User: The target is the DNA-binding transcriptional regulator Cro from Burkholderiales: MTIRKTEAIEMLGGSTREVAAALGVSYQAVDKWPDVLSDKVADRVLAAWTRRNVEGLPPPFAKSASQPQSGQEAVHG

The starting nanobody, numbered sequentially along its chain, is: QVQLVESGGGLVQAGGSLRLSCAASGFTDDVYIMAWFRRAPGKEREFVAYIIVSSGRTEYTDSVKGRFTISRDHAKNTVSLQMNSLRPEDTAVYYCAKFVPRSPKAEEYWGQGTRVTVSA

Predicted starting complex, target first:
Amino acid sequence: MTIRKTEAIEMLGGSTREVAAALGVSYQAVDKWPDVLSDKVADRVLAAWTRRNVEGLPPPFAKSASQPQSGQEAVHG
Amino acid sequence: QVQLVESGGGLVQAGGSLRLSCAASGFTDDVYIMAWFRRAPGKEREFVAYIIVSSGRTEYTDSVKGRFTISRDHAKNTVSLQMNSLRPEDTAVYYCAKFVPRSPKAEEYWGQGTRVTVSA
Repeated sequence: MTIRKTEAIEMLGGSTREVAAALGVSYQAVDKWPDVLSDKVADRVLAAWTRRNVEGLPPPFAKSASQPQSGQEAVHG
Repeated sequence: QVQLVESGGGLVQAGGSLRLSCAASGFTDDVYIMAWFRRAPGKEREFVAYIIVSSGRTEYTDSVKGRFTISRDHAKNTVSLQMNSLRPEDTAVYYCAKFVPRSPKAEEYWGQGTRVTVSA
């Protein structure tokens, strides 16, 4: 299983700050990630991405992000 | 080339069961999500369930929790949706989808759909 840090950042908002917020960790924790993520970290990244892109806001199509719906990015615990 | 082939759709009476299958071929990624979506007549496509294949983590939309189970068969490279206690409102075309998280945009692959009709 191979997800790079740069891929994870793009997946979760495009910045280290946004990734940290999505995962509930500090900016510094994300900043110190290795270039290739561990399996544990990769699973957390995938789960957060999937909640945003598949579960919480079922997209008409994921690539139509330019027309926001009135839904919300709710995280369920 | 990735190809997704759904099977198992059909006509069933309310309260019955169906098992859908999605076979994936042309597989080059080891990190991806498989999902089922459905589109009822006159409605928009809605999320049903997903599985993160690497970890086995699953989630379901609320209306199917306790009735539907998504699972994978690692040996056969298939993902299944067991649908129990079917209701007329479950009538839809069911689509298998694969999402490969990539920058800047995820790759999406969709099957052609399999029709499920639940009669009252």

Model: All structures and outcomes here are computed predictions, with no experiment to confirm them.

User: What does S54->A in CDR2 do to the binder's affinity for the target?

Model: Nothing meaningful; predicted affinity holds steady. Serine grazes target M1 and L46, while alanine rests against M1. The pose shifts, trading some contacts for others, and the starting design remains the reference.

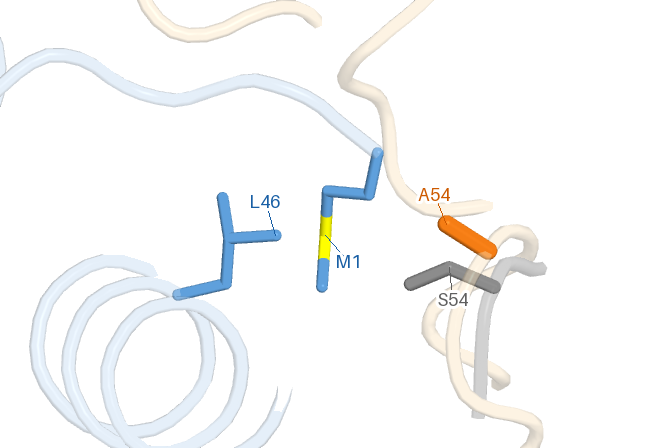
S54->A is shown by target M1 and L46, with the old side chain gray, the new one orange and target residues blue. In every panel, a dashed line is a polar contact in that particular model; the text counts only contacts that most of the models share.

User: Is the A35->I variant, in CDR1, a weaker or stronger partner?

Model: Apparently neither, in the prediction. Alanine only brushes target V54, and the isoleucine variant cannot be placed reliably, so its contacts are uncertain.

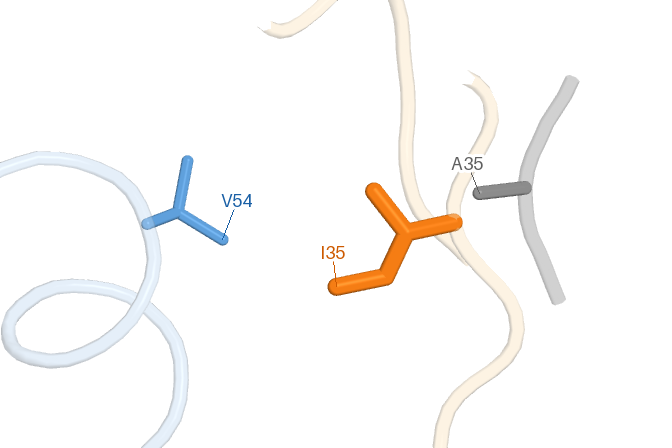
A35->I is shown by target V54.

User: Will the target be bound less tightly after A35->D?

Model: Yes, less tightly, as modelled. A charge may be unwelcome near the target's hydrophobic V54, but there is no dependable pose to support that inference.

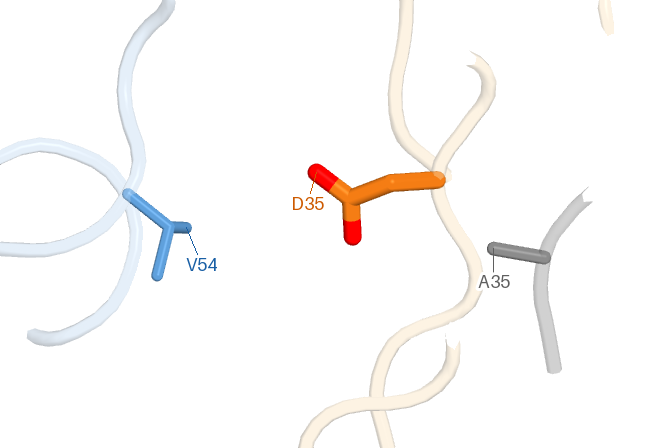
A35->D is shown by target V54.

User: What does F99->L in CDR3 do to affinity?

Model: It raises predicted affinity, and this variant becomes the reference. Phenylalanine lies against target W49 and V54; leucine keeps only W49. The smaller side chain may let the binder settle better: in the shifted pose, its E59 forms a salt bridge with target R51, although its F47 and Y50 leave target E55.

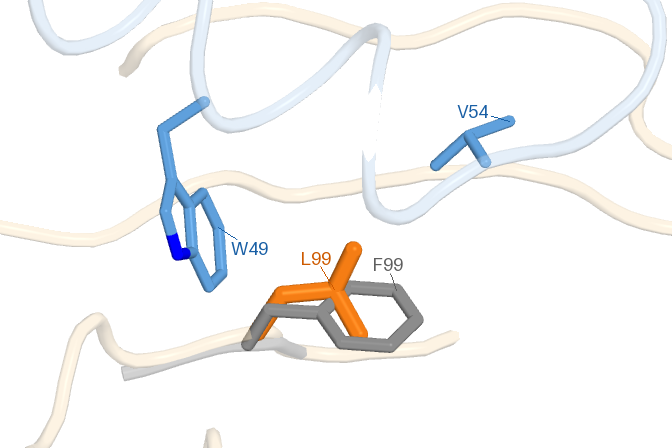
F99->L is shown by target W49 and V54, with the old binder overlaid on the new pose.

User: Does V100->W next door make a weaker or stronger partner?

Model: Weaker, the prediction suggests. Both side chains merely graze target W49, and binder R102 gains a salt bridge to target E7, so the contacts do not explain the loss.

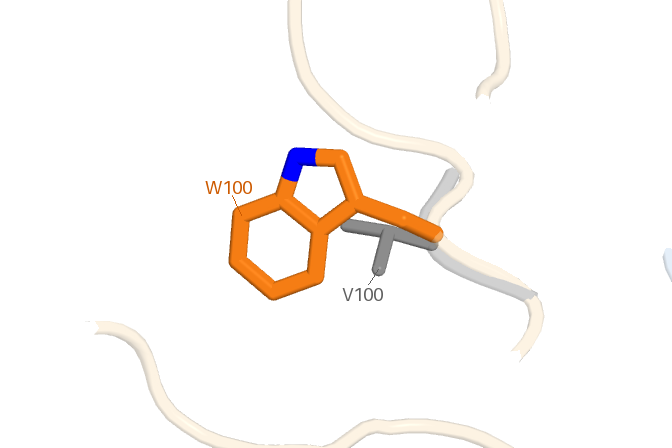
V100->W is shown with the old binder overlaid on the new pose and no target residue close enough to draw.

User: Will the target be held less tightly after S54->G?

Model: Yes, predicted binding weakens. In the current reference, serine rests on target M1, whereas glycine makes no lasting contact. Since alanine is tolerated, a small side chain may help by touching M1 or steadying the loop.

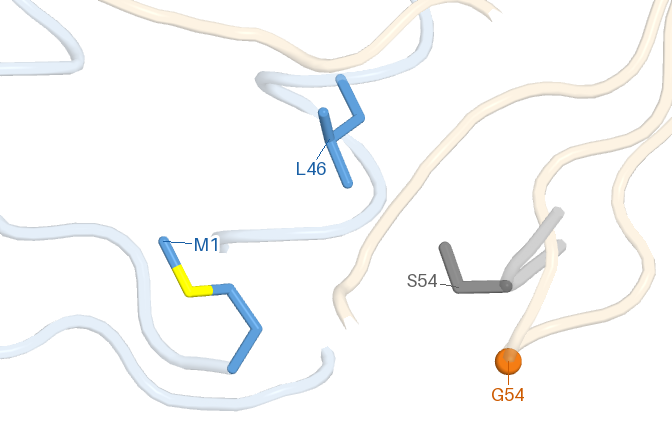
S54->G is shown by target M1 and L46.

User: What does S103->G in CDR3 do to affinity?

Model: It raises predicted affinity greatly and joins F99->L in the reference. Serine sits against target E10; glycine instead makes a backbone hydrogen bond to target W49, and binder P104 gains backbone hydrogen bonds to target W49 and N53. Glycine's flexibility probably lets the loop lie against this helix.

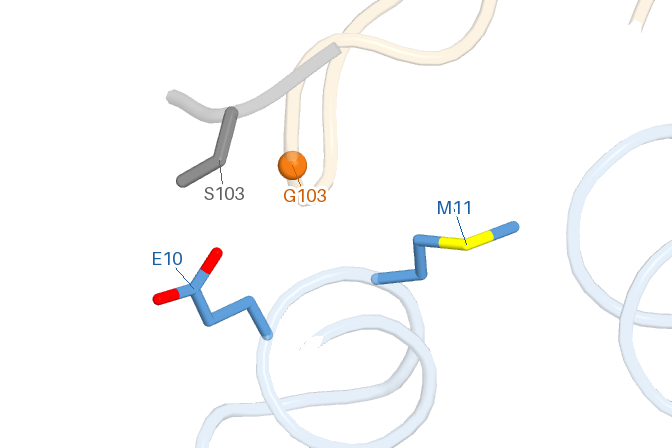
S103->G is shown by target E10 and M11, with the old binder overlaid on the new pose.

User: Is the E108->S variant, also in CDR3, a weaker or stronger partner?

Model: Weaker, as modelled. Glutamate skims target Q67, and serine skims target K63 and S64. Binder V31 loses target M1 as the pose shifts, but these contacts offer no clear cause.

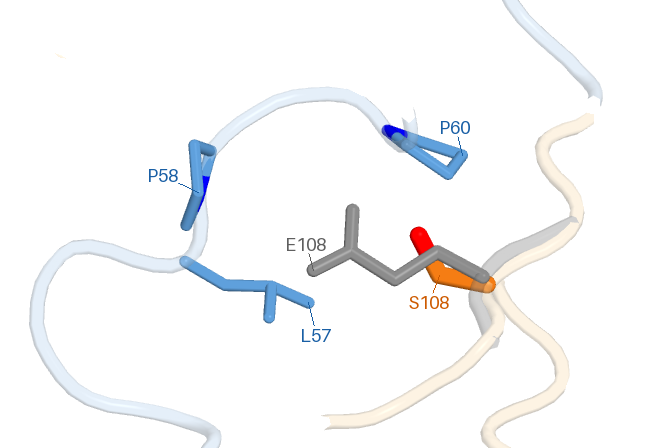
E108->S is shown by target L57, P58 and P60, with the old binder overlaid on the new pose.

User: Will the target be bound less tightly after I33->V in CDR1?

Model: No, more tightly in the prediction, so the reference takes on this replacement. Isoleucine contacts target W49 and T50, while valine meets L46 and T50. Still hydrophobic but one carbon smaller, it may fit this helix face more comfortably.

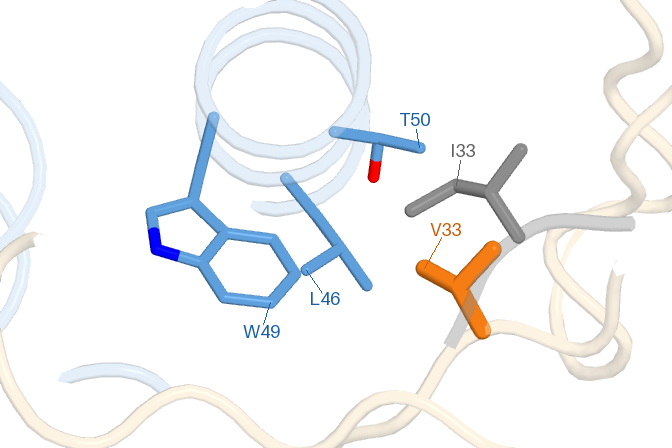
I33->V is shown by target L46, W49 and T50.

User: What does L99->W do to affinity?

Model: It lowers predicted affinity sharply. Tryptophan keeps leucine's contact with target W49, adds V54 and hydrogen-bonds to the N53 backbone. However, binder V31, V33 and R57 lose packing against target M1, L46 and D43, respectively. Leucine also beats phenylalanine, suggesting that bulk here compromises the wider fit.

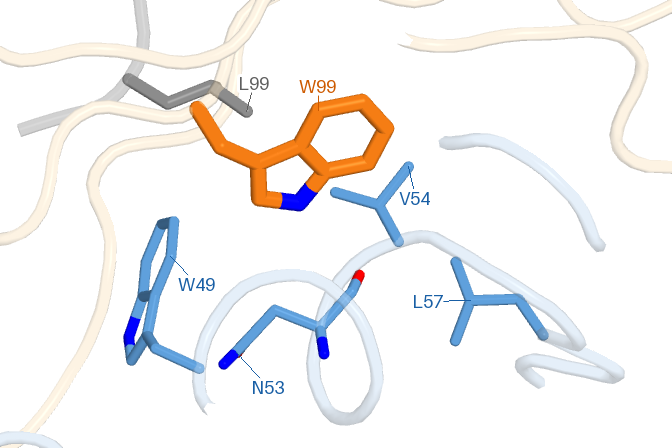
L99->W is shown by target W49, N53, V54 and L57.

User: Does E59->K in CDR2 make a weaker or stronger partner?

Model: Much weaker, by prediction. Glutamate forms a salt bridge with target R51. Lysine reaches target E55 but puts a positive charge beside R51, probably turning attraction into repulsion.

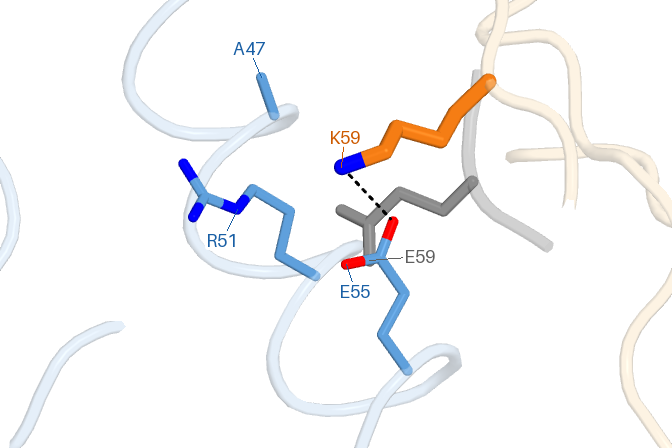
E59->K is shown by target A47, R51 and E55.

User: Will the target be held less tightly after E108->Q?

Model: No, about equally tightly as modelled, and the reference keeps glutamate. Fleeting contacts with target Q69, S70 and Q72 give way to one with A74. Given serine's poorer showing, length may matter more than charge here.

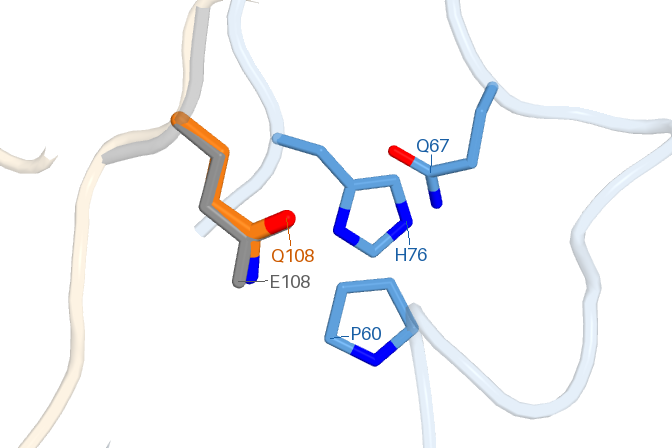
E108->Q is shown by target P60, Q67 and H76, with the old binder overlaid on the new pose.

User: What does I52->Y in CDR2 do to affinity?

Model: It lowers predicted affinity substantially. Isoleucine nestles against target L46 and A47, while tyrosine moves to A47 and T50. Binder R57 loses packing with target D43 and A47, as does binder E59 with target R51, so the large ring may push CDR2 out of place.

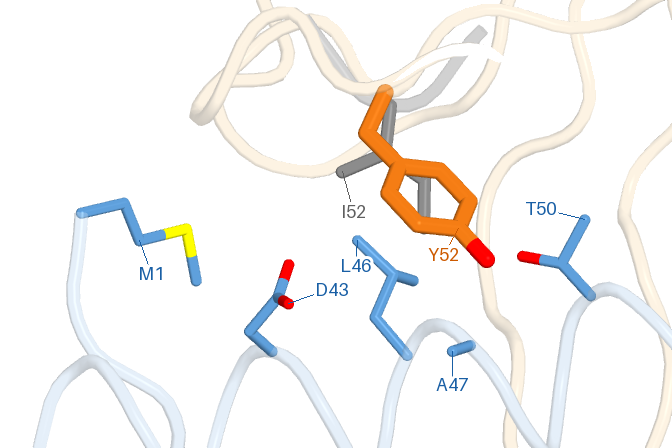
I52->Y is shown by target M1, D43, L46, A47 and T50.

User: Is the G103->P variant a weaker or stronger partner?

Model: Far weaker, the prediction indicates. Proline leans on target E10 and M11, and the backbone hydrogen bonds from binder positions 103 and 104 disappear. Like serine, rigid proline seems unable to support the loop shape that glycine allows.

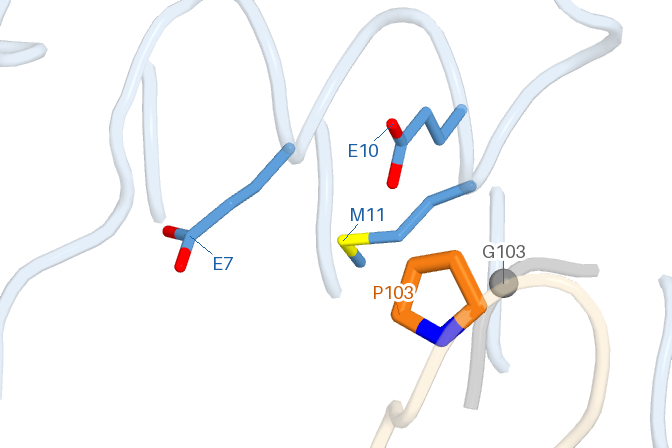
G103->P is shown by target E7, E10 and M11.

User: Will the target be bound less tightly after D30->S in CDR1?

Model: No, predicted binding is about the same, and the reference stands. Aspartate brushes target M1 and T2, and serine only M1, consistent with a peripheral position.

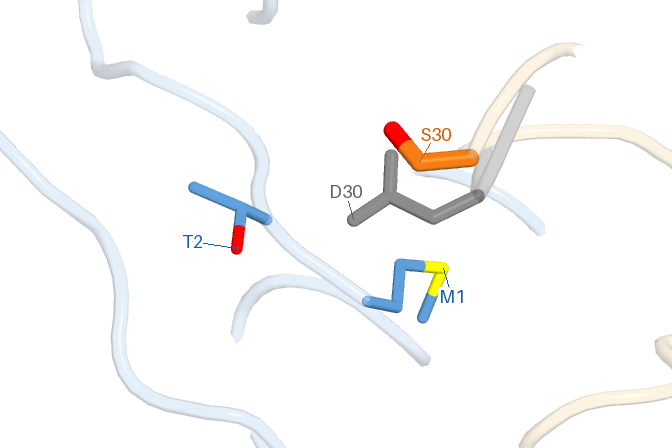
D30->S is shown by target M1 and T2.

User: What does V100->W do to affinity in the current reference?

Model: It lowers predicted affinity steeply in this round. Valine grazes target W49, while tryptophan finds no stable contact. Binder P104 loses its backbone hydrogen bonds to target W49 and N53, suggesting that the bulk disturbs CDR3.

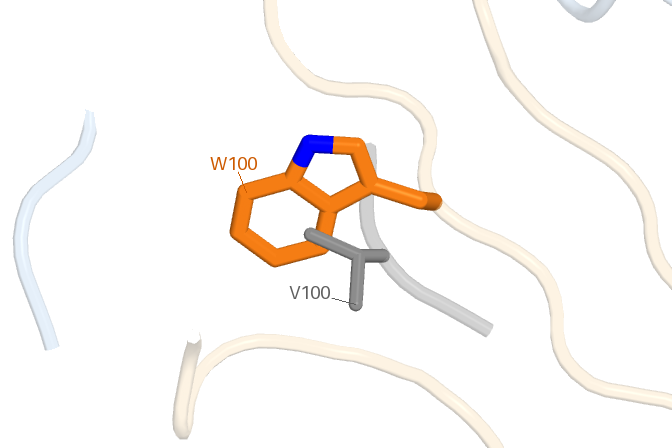
V100->W is shown with no target residue close enough to draw.

User: Which design ranks best overall?

Model: The I33->V/F99->L/S103->G variant, predicted to bind far better than the start: QVQLVESGGGLVQAGGSLRLSCAASGFTDDVYVMAWFRRAPGKEREFVAYIIVSSGRTEYTDSVKGRFTISRDHAKNTVSLQMNSLRPEDTAVYYCAKLVPRGPKAEEYWGQGTRVTVSA

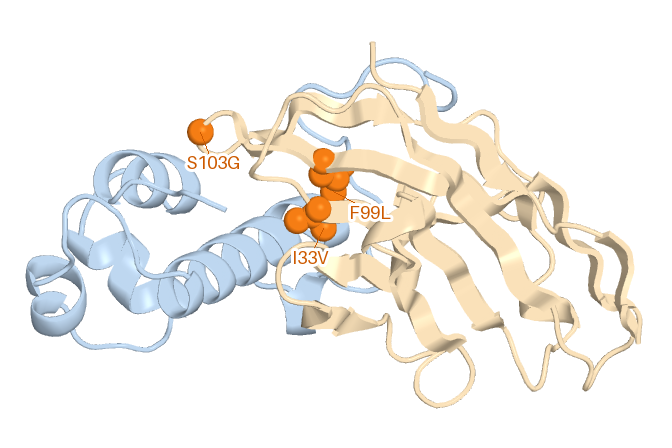
The final complex is shown with the target pale blue, the binder pale orange and side chains that differ from the start as orange spheres.

User: What does this target want from a binder?

Model: The predictions favor modestly sized hydrophobic side chains against the target's L46, A47, W49 and T50, supplied by binder V33, I52 and L99. Around them, binder V31 covers target M1 and I3, binder P101 meets target M11 and W49, and framework F37 and F47 rest on target V54.

They also favor complementary charges, pairing binder R57 with target D43 and binder E59 with target R51, and glycine at 103, which appears to let the CDR3 backbone hydrogen-bond to target W49 and N53. In the binder, they argue against aromatic bulk at 52, 99 or 100, lysine at 59, aspartate at 35, glycine at 54, proline at 103 and serine at 108.